Target, a RES domain-containing protein: MHAFRLTDAKYASTAFDGEGARRFGGRWNHRGSAVAYTSESLALATLEQLVHVAAGIPLNNRVAIRVDIPPELPIRTILPDQLPEDWRRVDGLRALKTLGSEWLLSQESALLRVPSVIIPSEFNLLINPAHPDLERLHFHPPEPFEFDPRLLS

Starting nanobody, numbered sequentially along its chain: QVQLQESGGGLVQPGGSLRLSCAASGFTVSLFAMGWFRQAPGKEREFVAASIWDIDSTNYADSVKGRFTISTDNAKNTVYLQMNSLNSGDTAVYYCAADSDIFYGDFYGKDADYWGQGTQVTVSS

All structures and outcomes here are computed predictions, not measurements from an assay.

## Variant 1: F27H+Y104E

F27H+Y104E sends predicted binding sharply downward, and the starting design stays. Beforehand, Y104 in the binder's CDR3 lies against target R5 and A15, while F27 in CDR1 has no consistent contact. The mutant cannot be placed reliably on the target, so there are no new contacts to show which mutation is responsible.

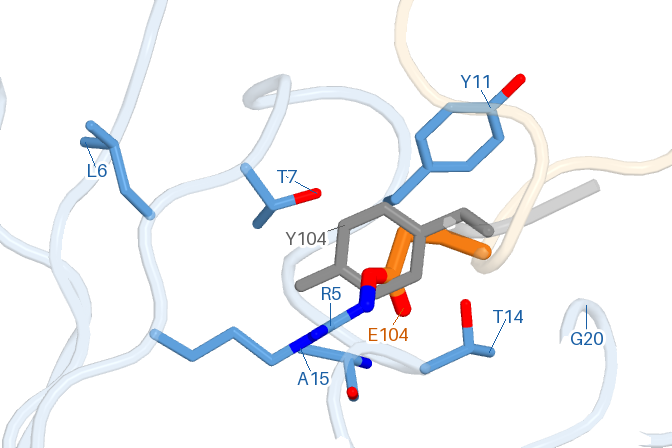
Y104E near target R5, Y11 and A15, with the old side chain gray, the new one orange and target residues blue. The close-ups each come from a single predicted structure, whose polar contacts are dashed; a bond that most other predictions lack is treated as absent in the text.

## Variant 2: F32L+D54E

F32L+D54E is likely beneficial for binding relative to the starting design, and both mutations carry forward. In CDR2, E54 keeps the aspartate's salt bridge to target R27 and adds a hydrogen bond and packing with target H52. Glutamate's extra methylene plausibly lets it reach both partners. Binder position 32 only grazes the target before and after, though its contribution is not isolated.

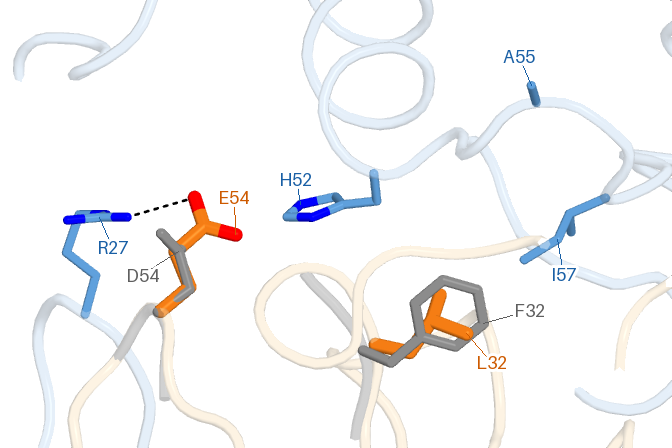
D54E and F32L with target R27, H52 and I57.

## Variant 3: G105N+Y108D

G105N+Y108D raises predicted affinity, and this variant becomes the best design so far. Binder G105 only brushes target G20 and F24, whereas N105 hydrogen-bonds to target R5 and T7 and rests against Y11. Binder D108 gives up the tyrosine's packing on target R23 and F24. Elsewhere, binder L31, D101 and F103 gain packing, while D106 leaves target Y11. The new polar contacts may outweigh the lost aromatic ones.

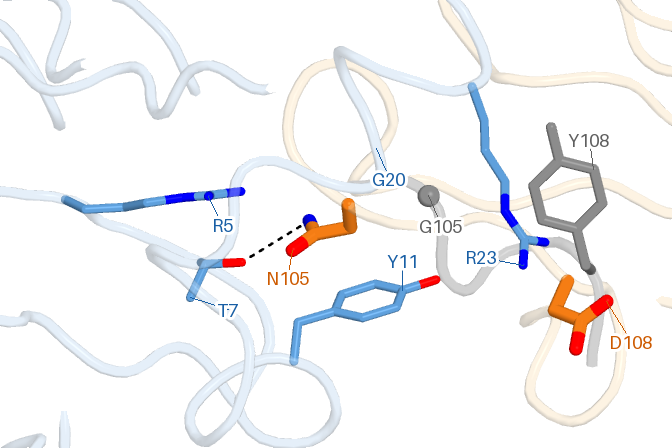
G105N and Y108D near target R5, T7, Y11 and R23, with the old binder laid onto the new pose.

## Variant 4: G26L+L31Y

With G26L+L31Y, predicted binding moves downward, and neither CDR1 mutation is kept. Binder L31 sits against target H52 and A54, but tyrosine retains only H52, and L26 hardly reaches the target. CDR3 also loses contacts, including the hydrogen bond from N105 to target R5, so added bulk in CDR1 may shift how the binder sits.

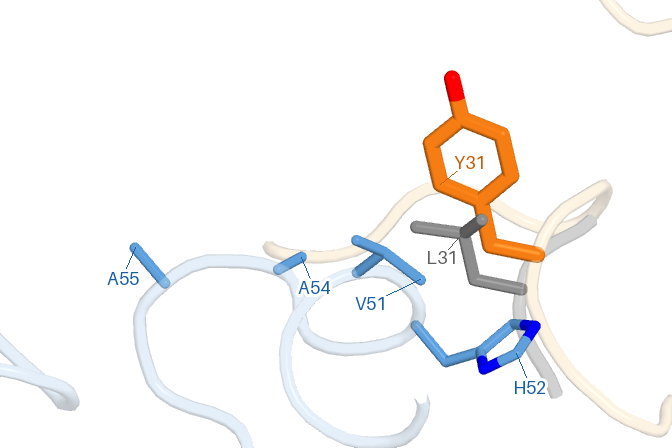
L31Y beside target V51, H52, A54 and A55.

## Variant 5: D101L+Y104D

D101L+Y104D is expected to be about neutral for binding relative to the best design so far, and is not adopted. Binder L101 loses the hydrogen bonds to target T7 and the D8 backbone. Binder D104 trades packing on target Y37 for a salt bridge with R5 and a hydrogen bond to T7. These changes may cancel, and an acid at 104 appears tolerable in this setting.

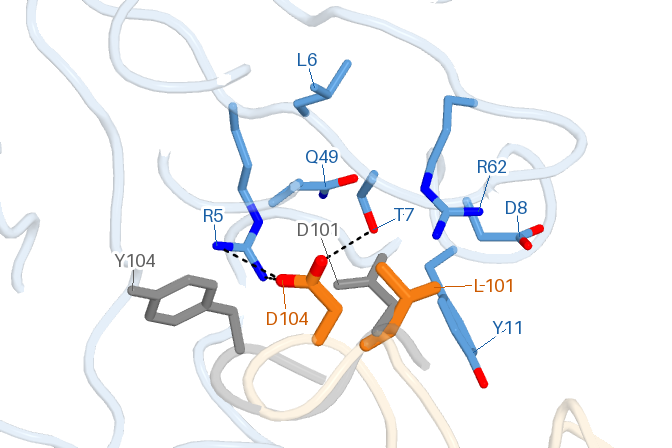
D101L and Y104D among target R5, T7, D8, Y11 and R62.

## Variant 6: E54S+I55V

E54S+I55V lowers this binder's modelled affinity and is dropped. Binder V55 preserves isoleucine's packing on target G26 and R27 and its backbone hydrogen bond to K97. Short, uncharged S54 loses both the salt bridge to target R27 and the hydrogen bond to H52, making it the likelier cause.

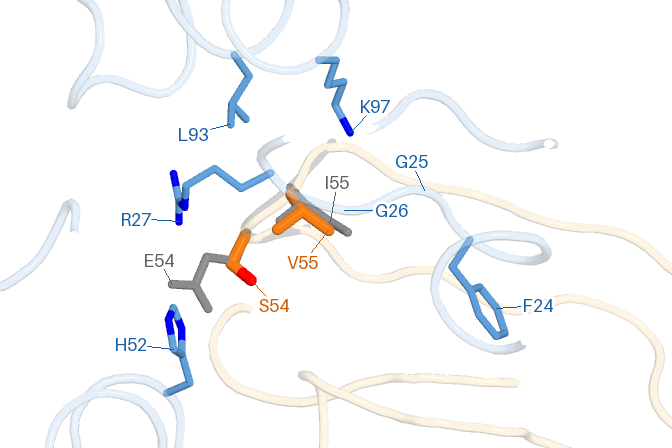
E54S and I55V near target G26, R27, H52 and K97.

## Variant 7: S57M+A112Q

For S57M+A112Q, the predicted direction of binding is steeply downward, and the pair is discarded. Binder S57 in CDR2 hydrogen-bonds to the backbone of target F24, while binder A112 only skims target K10. Methionine lacks the hydroxyl for that bond and may crowd the site, but the mutant yields no dependable structure against which to check this.

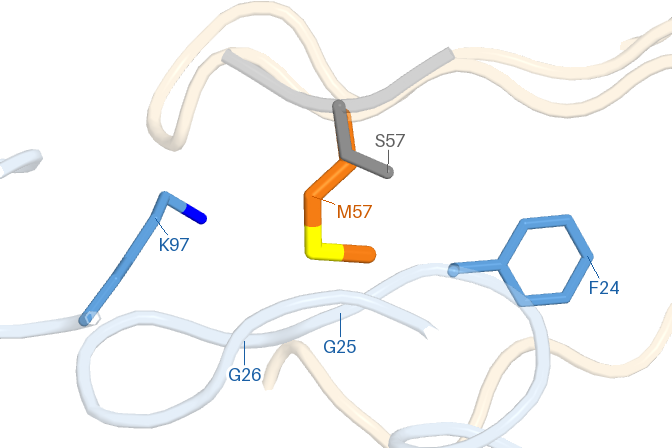
S57M beside target F24, G25, G26 and K97.

## Variant 8: T28F+N105E

T28F+N105E is predicted to be detrimental to binding, so the best design so far stands. Binder E105 loses asparagine's hydrogen bonds to target R5 and T7. It instead contacts target E19 and R23 and lies close to D17, where like charges probably repel. Binder position 28 makes only glancing contact with target A54 as either residue.

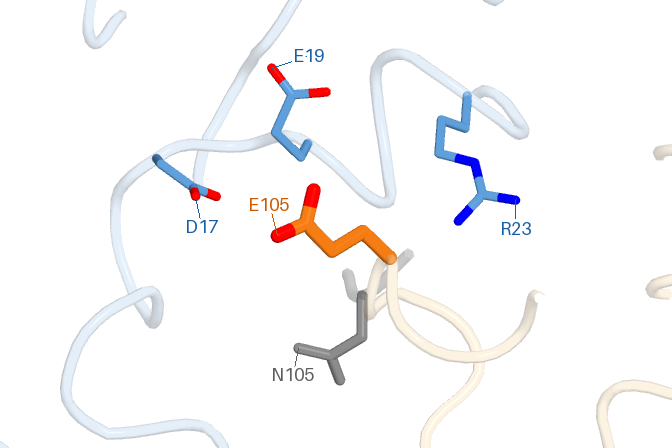
N105E near target D17, E19 and R23, with the old binder laid onto the new pose.

## Variant 9: I55V+D101Q

I55V+D101Q leaves computed affinity essentially unchanged and is not carried forward. Binder V55 again keeps isoleucine's contacts. Binder Q101 still lies against target D8 and Y11, but hydrogen-bonds to Q49 instead of T7 and D8. Binder N105 loses its bonds to target R5 and T7, perhaps offset by new packing from binder F47, N59 and Y104.

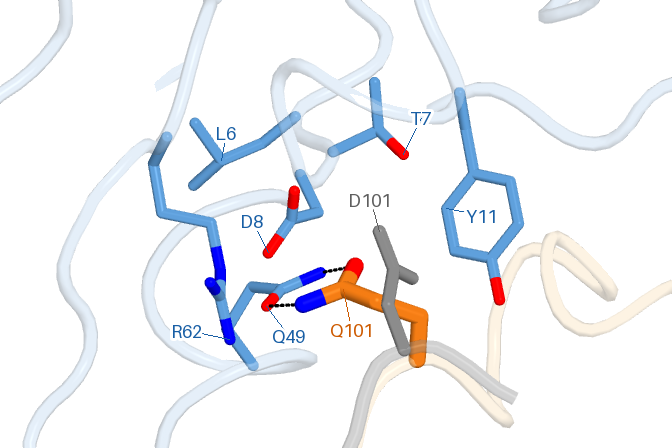
D101Q with target T7, D8, Y11 and Q49.

## Variant 10: I55Y+N105F

Predicted binding goes down with I55Y+N105F, and neither mutation stays. Binder Y55 makes the same contacts as isoleucine. Binder F105 settles against target F24, abandoning R5, T7 and Y11, while its CDR3 neighbours D101 and D106 lose packing. A large nonpolar ring may disturb this stretch of the loop.

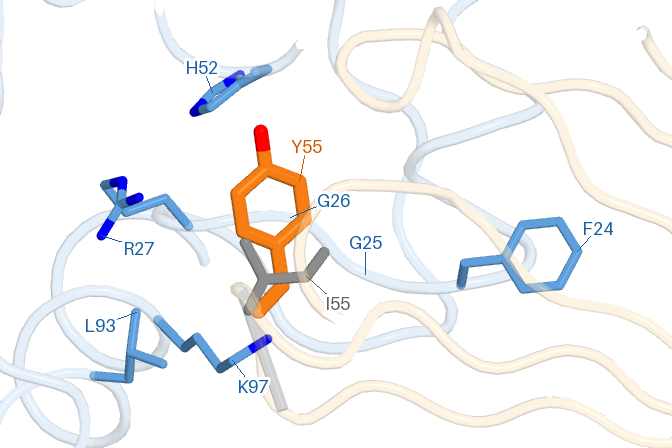
I55Y near target G26, R27 and K97.

## Variant 11: L31G+D106E

Relative to the best design so far, L31G+D106E is expected to hurt binding, and it is set aside. Glycine at binder position 31 removes the side chain that lies against target H52 and A54. Binder E106 loses aspartate's salt bridge to target R23 and approaches the acidic D17, though it gains a backbone hydrogen bond to target Y11. Either mutation could account for the decline.

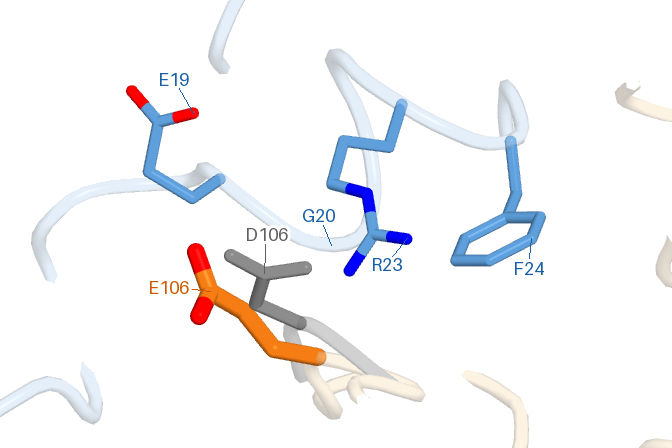
D106E beside target E19, G20, R23 and F24.

## Variant 12: I55Q+N105V

I55Q+N105V greatly lowers predicted affinity and is rejected. Binder Q55 keeps the backbone hydrogen bond to target K97 but no longer packs against G26 and R27. Binder V105 has no side-chain amide to bond with target R5 and T7, and makes only faint contacts. Losing contacts in CDR2 and CDR3 together may explain the size of the drop.

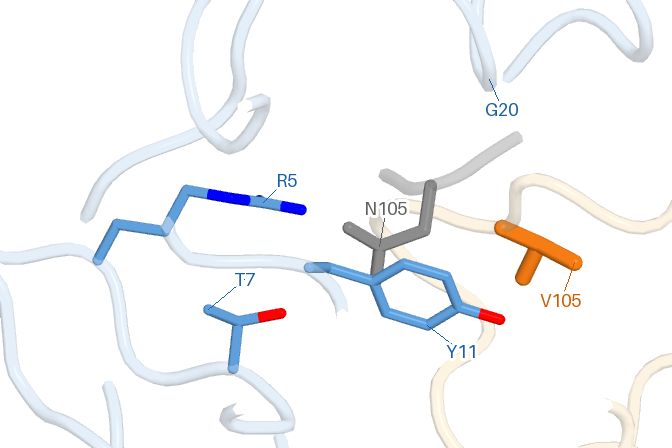
N105V with target R5, T7, Y11 and G20.

## Variant 13: S100R+A112P

S100R+A112P moves predicted binding upward, and both mutations join the best design so far. Binder S100 hydrogen-bonds to target R62. The longer arginine forms a salt bridge with target D8, lies along I57, and hydrogen-bonds to N60 and the P58 backbone. It also sits near the like charge of target R62, which binder D101 may offset by leaving target T7 and pairing with R62. Binder position 112 scarcely meets target K10 either way, so the contacts point to arginine, although proline could help by shaping the loop.

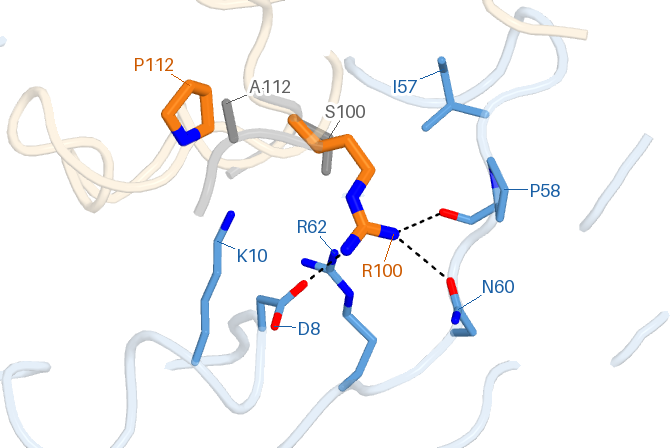
S100R and A112P among target D8, K10, I57, P58, N60 and R62.

## Variant 14: L32F+I102T

L32F+I102T is predicted to be roughly neutral for binding, and the best design so far is retained. Binder position 32 loosens its contact with target I57, as does position 102 with target H52. Binder R100 also loses target I57 and N60, while binder Y104 gains a hydrogen bond to the target F4 backbone. The contacts do not readily explain why these losses cost so little.

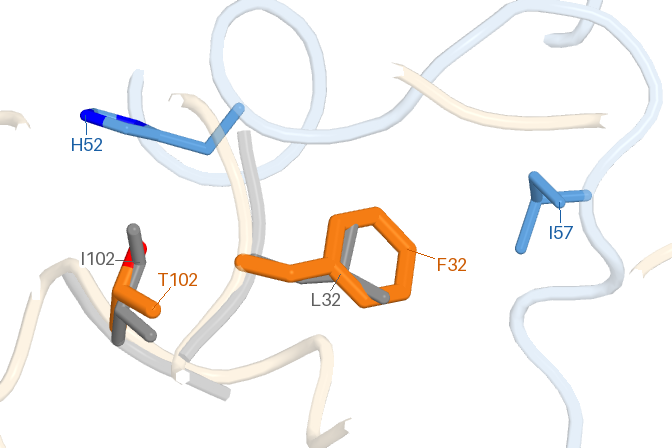
L32F and I102T beside target H52 and I57.

## Variant 15: I102Y+Y104I

I102Y+Y104I reduces modelled affinity and is not kept. Binder Y102 maintains packing on target H52 and adds a hydrogen bond to it. Binder I104 holds on to target R5 and touches T7, but loses tyrosine's packing on L6, Y37 and T38 and its hydrogen bond to S39. That broad loss probably outweighs the gain at 102.

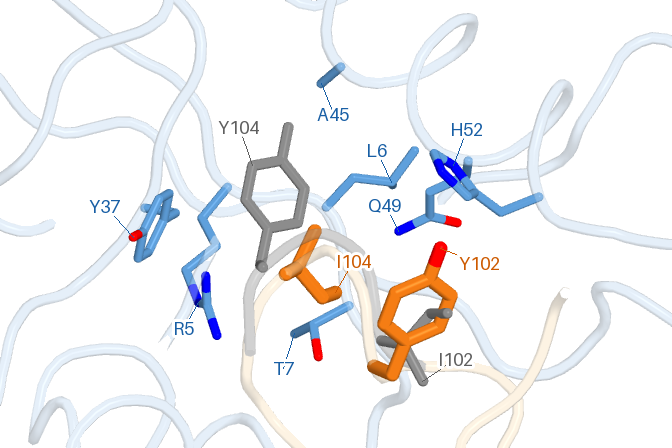
I102Y and Y104I with target R5, L6, T7, Y37 and H52.

## What the predictions favor

The best design overall carries F32L+D54E+S100R+G105N+Y108D+A112P. Its predicted binding is far better than that of the starting design, with moderate confidence in the modelled interface.

Final sequence: QVQLQESGGGLVQPGGSLRLSCAASGFTVSLLAMGWFRQAPGKEREFVAASIWEIDSTNYADSVKGRFTISTDNAKNTVYLQMNSLNSGDTAVYYCAADRDIFYNDFDGKDPDYWGQGTQVTVSS

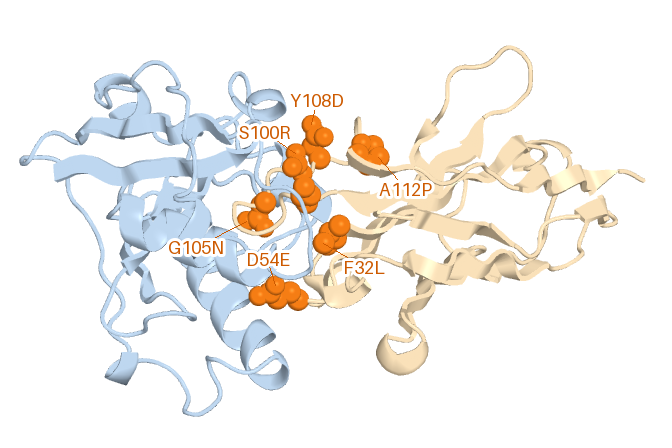
The whole final complex, with the target pale blue, the binder pale orange and side chains that differ from the start as orange spheres.

Because mutations come in pairs, preferences at single positions are inferences. In CDR2, the predictions favor glutamate at 54, long enough to engage both target R27 and H52, and a hydrophobic residue such as isoleucine or valine at 55, against target G26 and R27. Binder S57, T58 and N59 supply hydrogen bonds, while binder F47, A50, I52 and F107 surround target F24 with nonpolar side chains.

In CDR3, they favor arginine at 100 facing target D8, tyrosine at 104 spanning target R5 and Y37, and compact polar residues at 105 and 106. In the final model, binder N105 rests against target A21 and Y37, and binder D106 takes over the bonds to target R5 and T7. The binder's acidic D99 and D113 pair with target K10. Binder positions 32, 101 and 102 appear more tolerant, and 108 does not seem to need an aromatic ring.

The predictions argue against serine at 54, methionine at 57, glycine or tyrosine in place of L31, and nonpolar residues at 105. They also disfavor glutamate at binder 105 or 106, where it brings a negative charge close to target D17.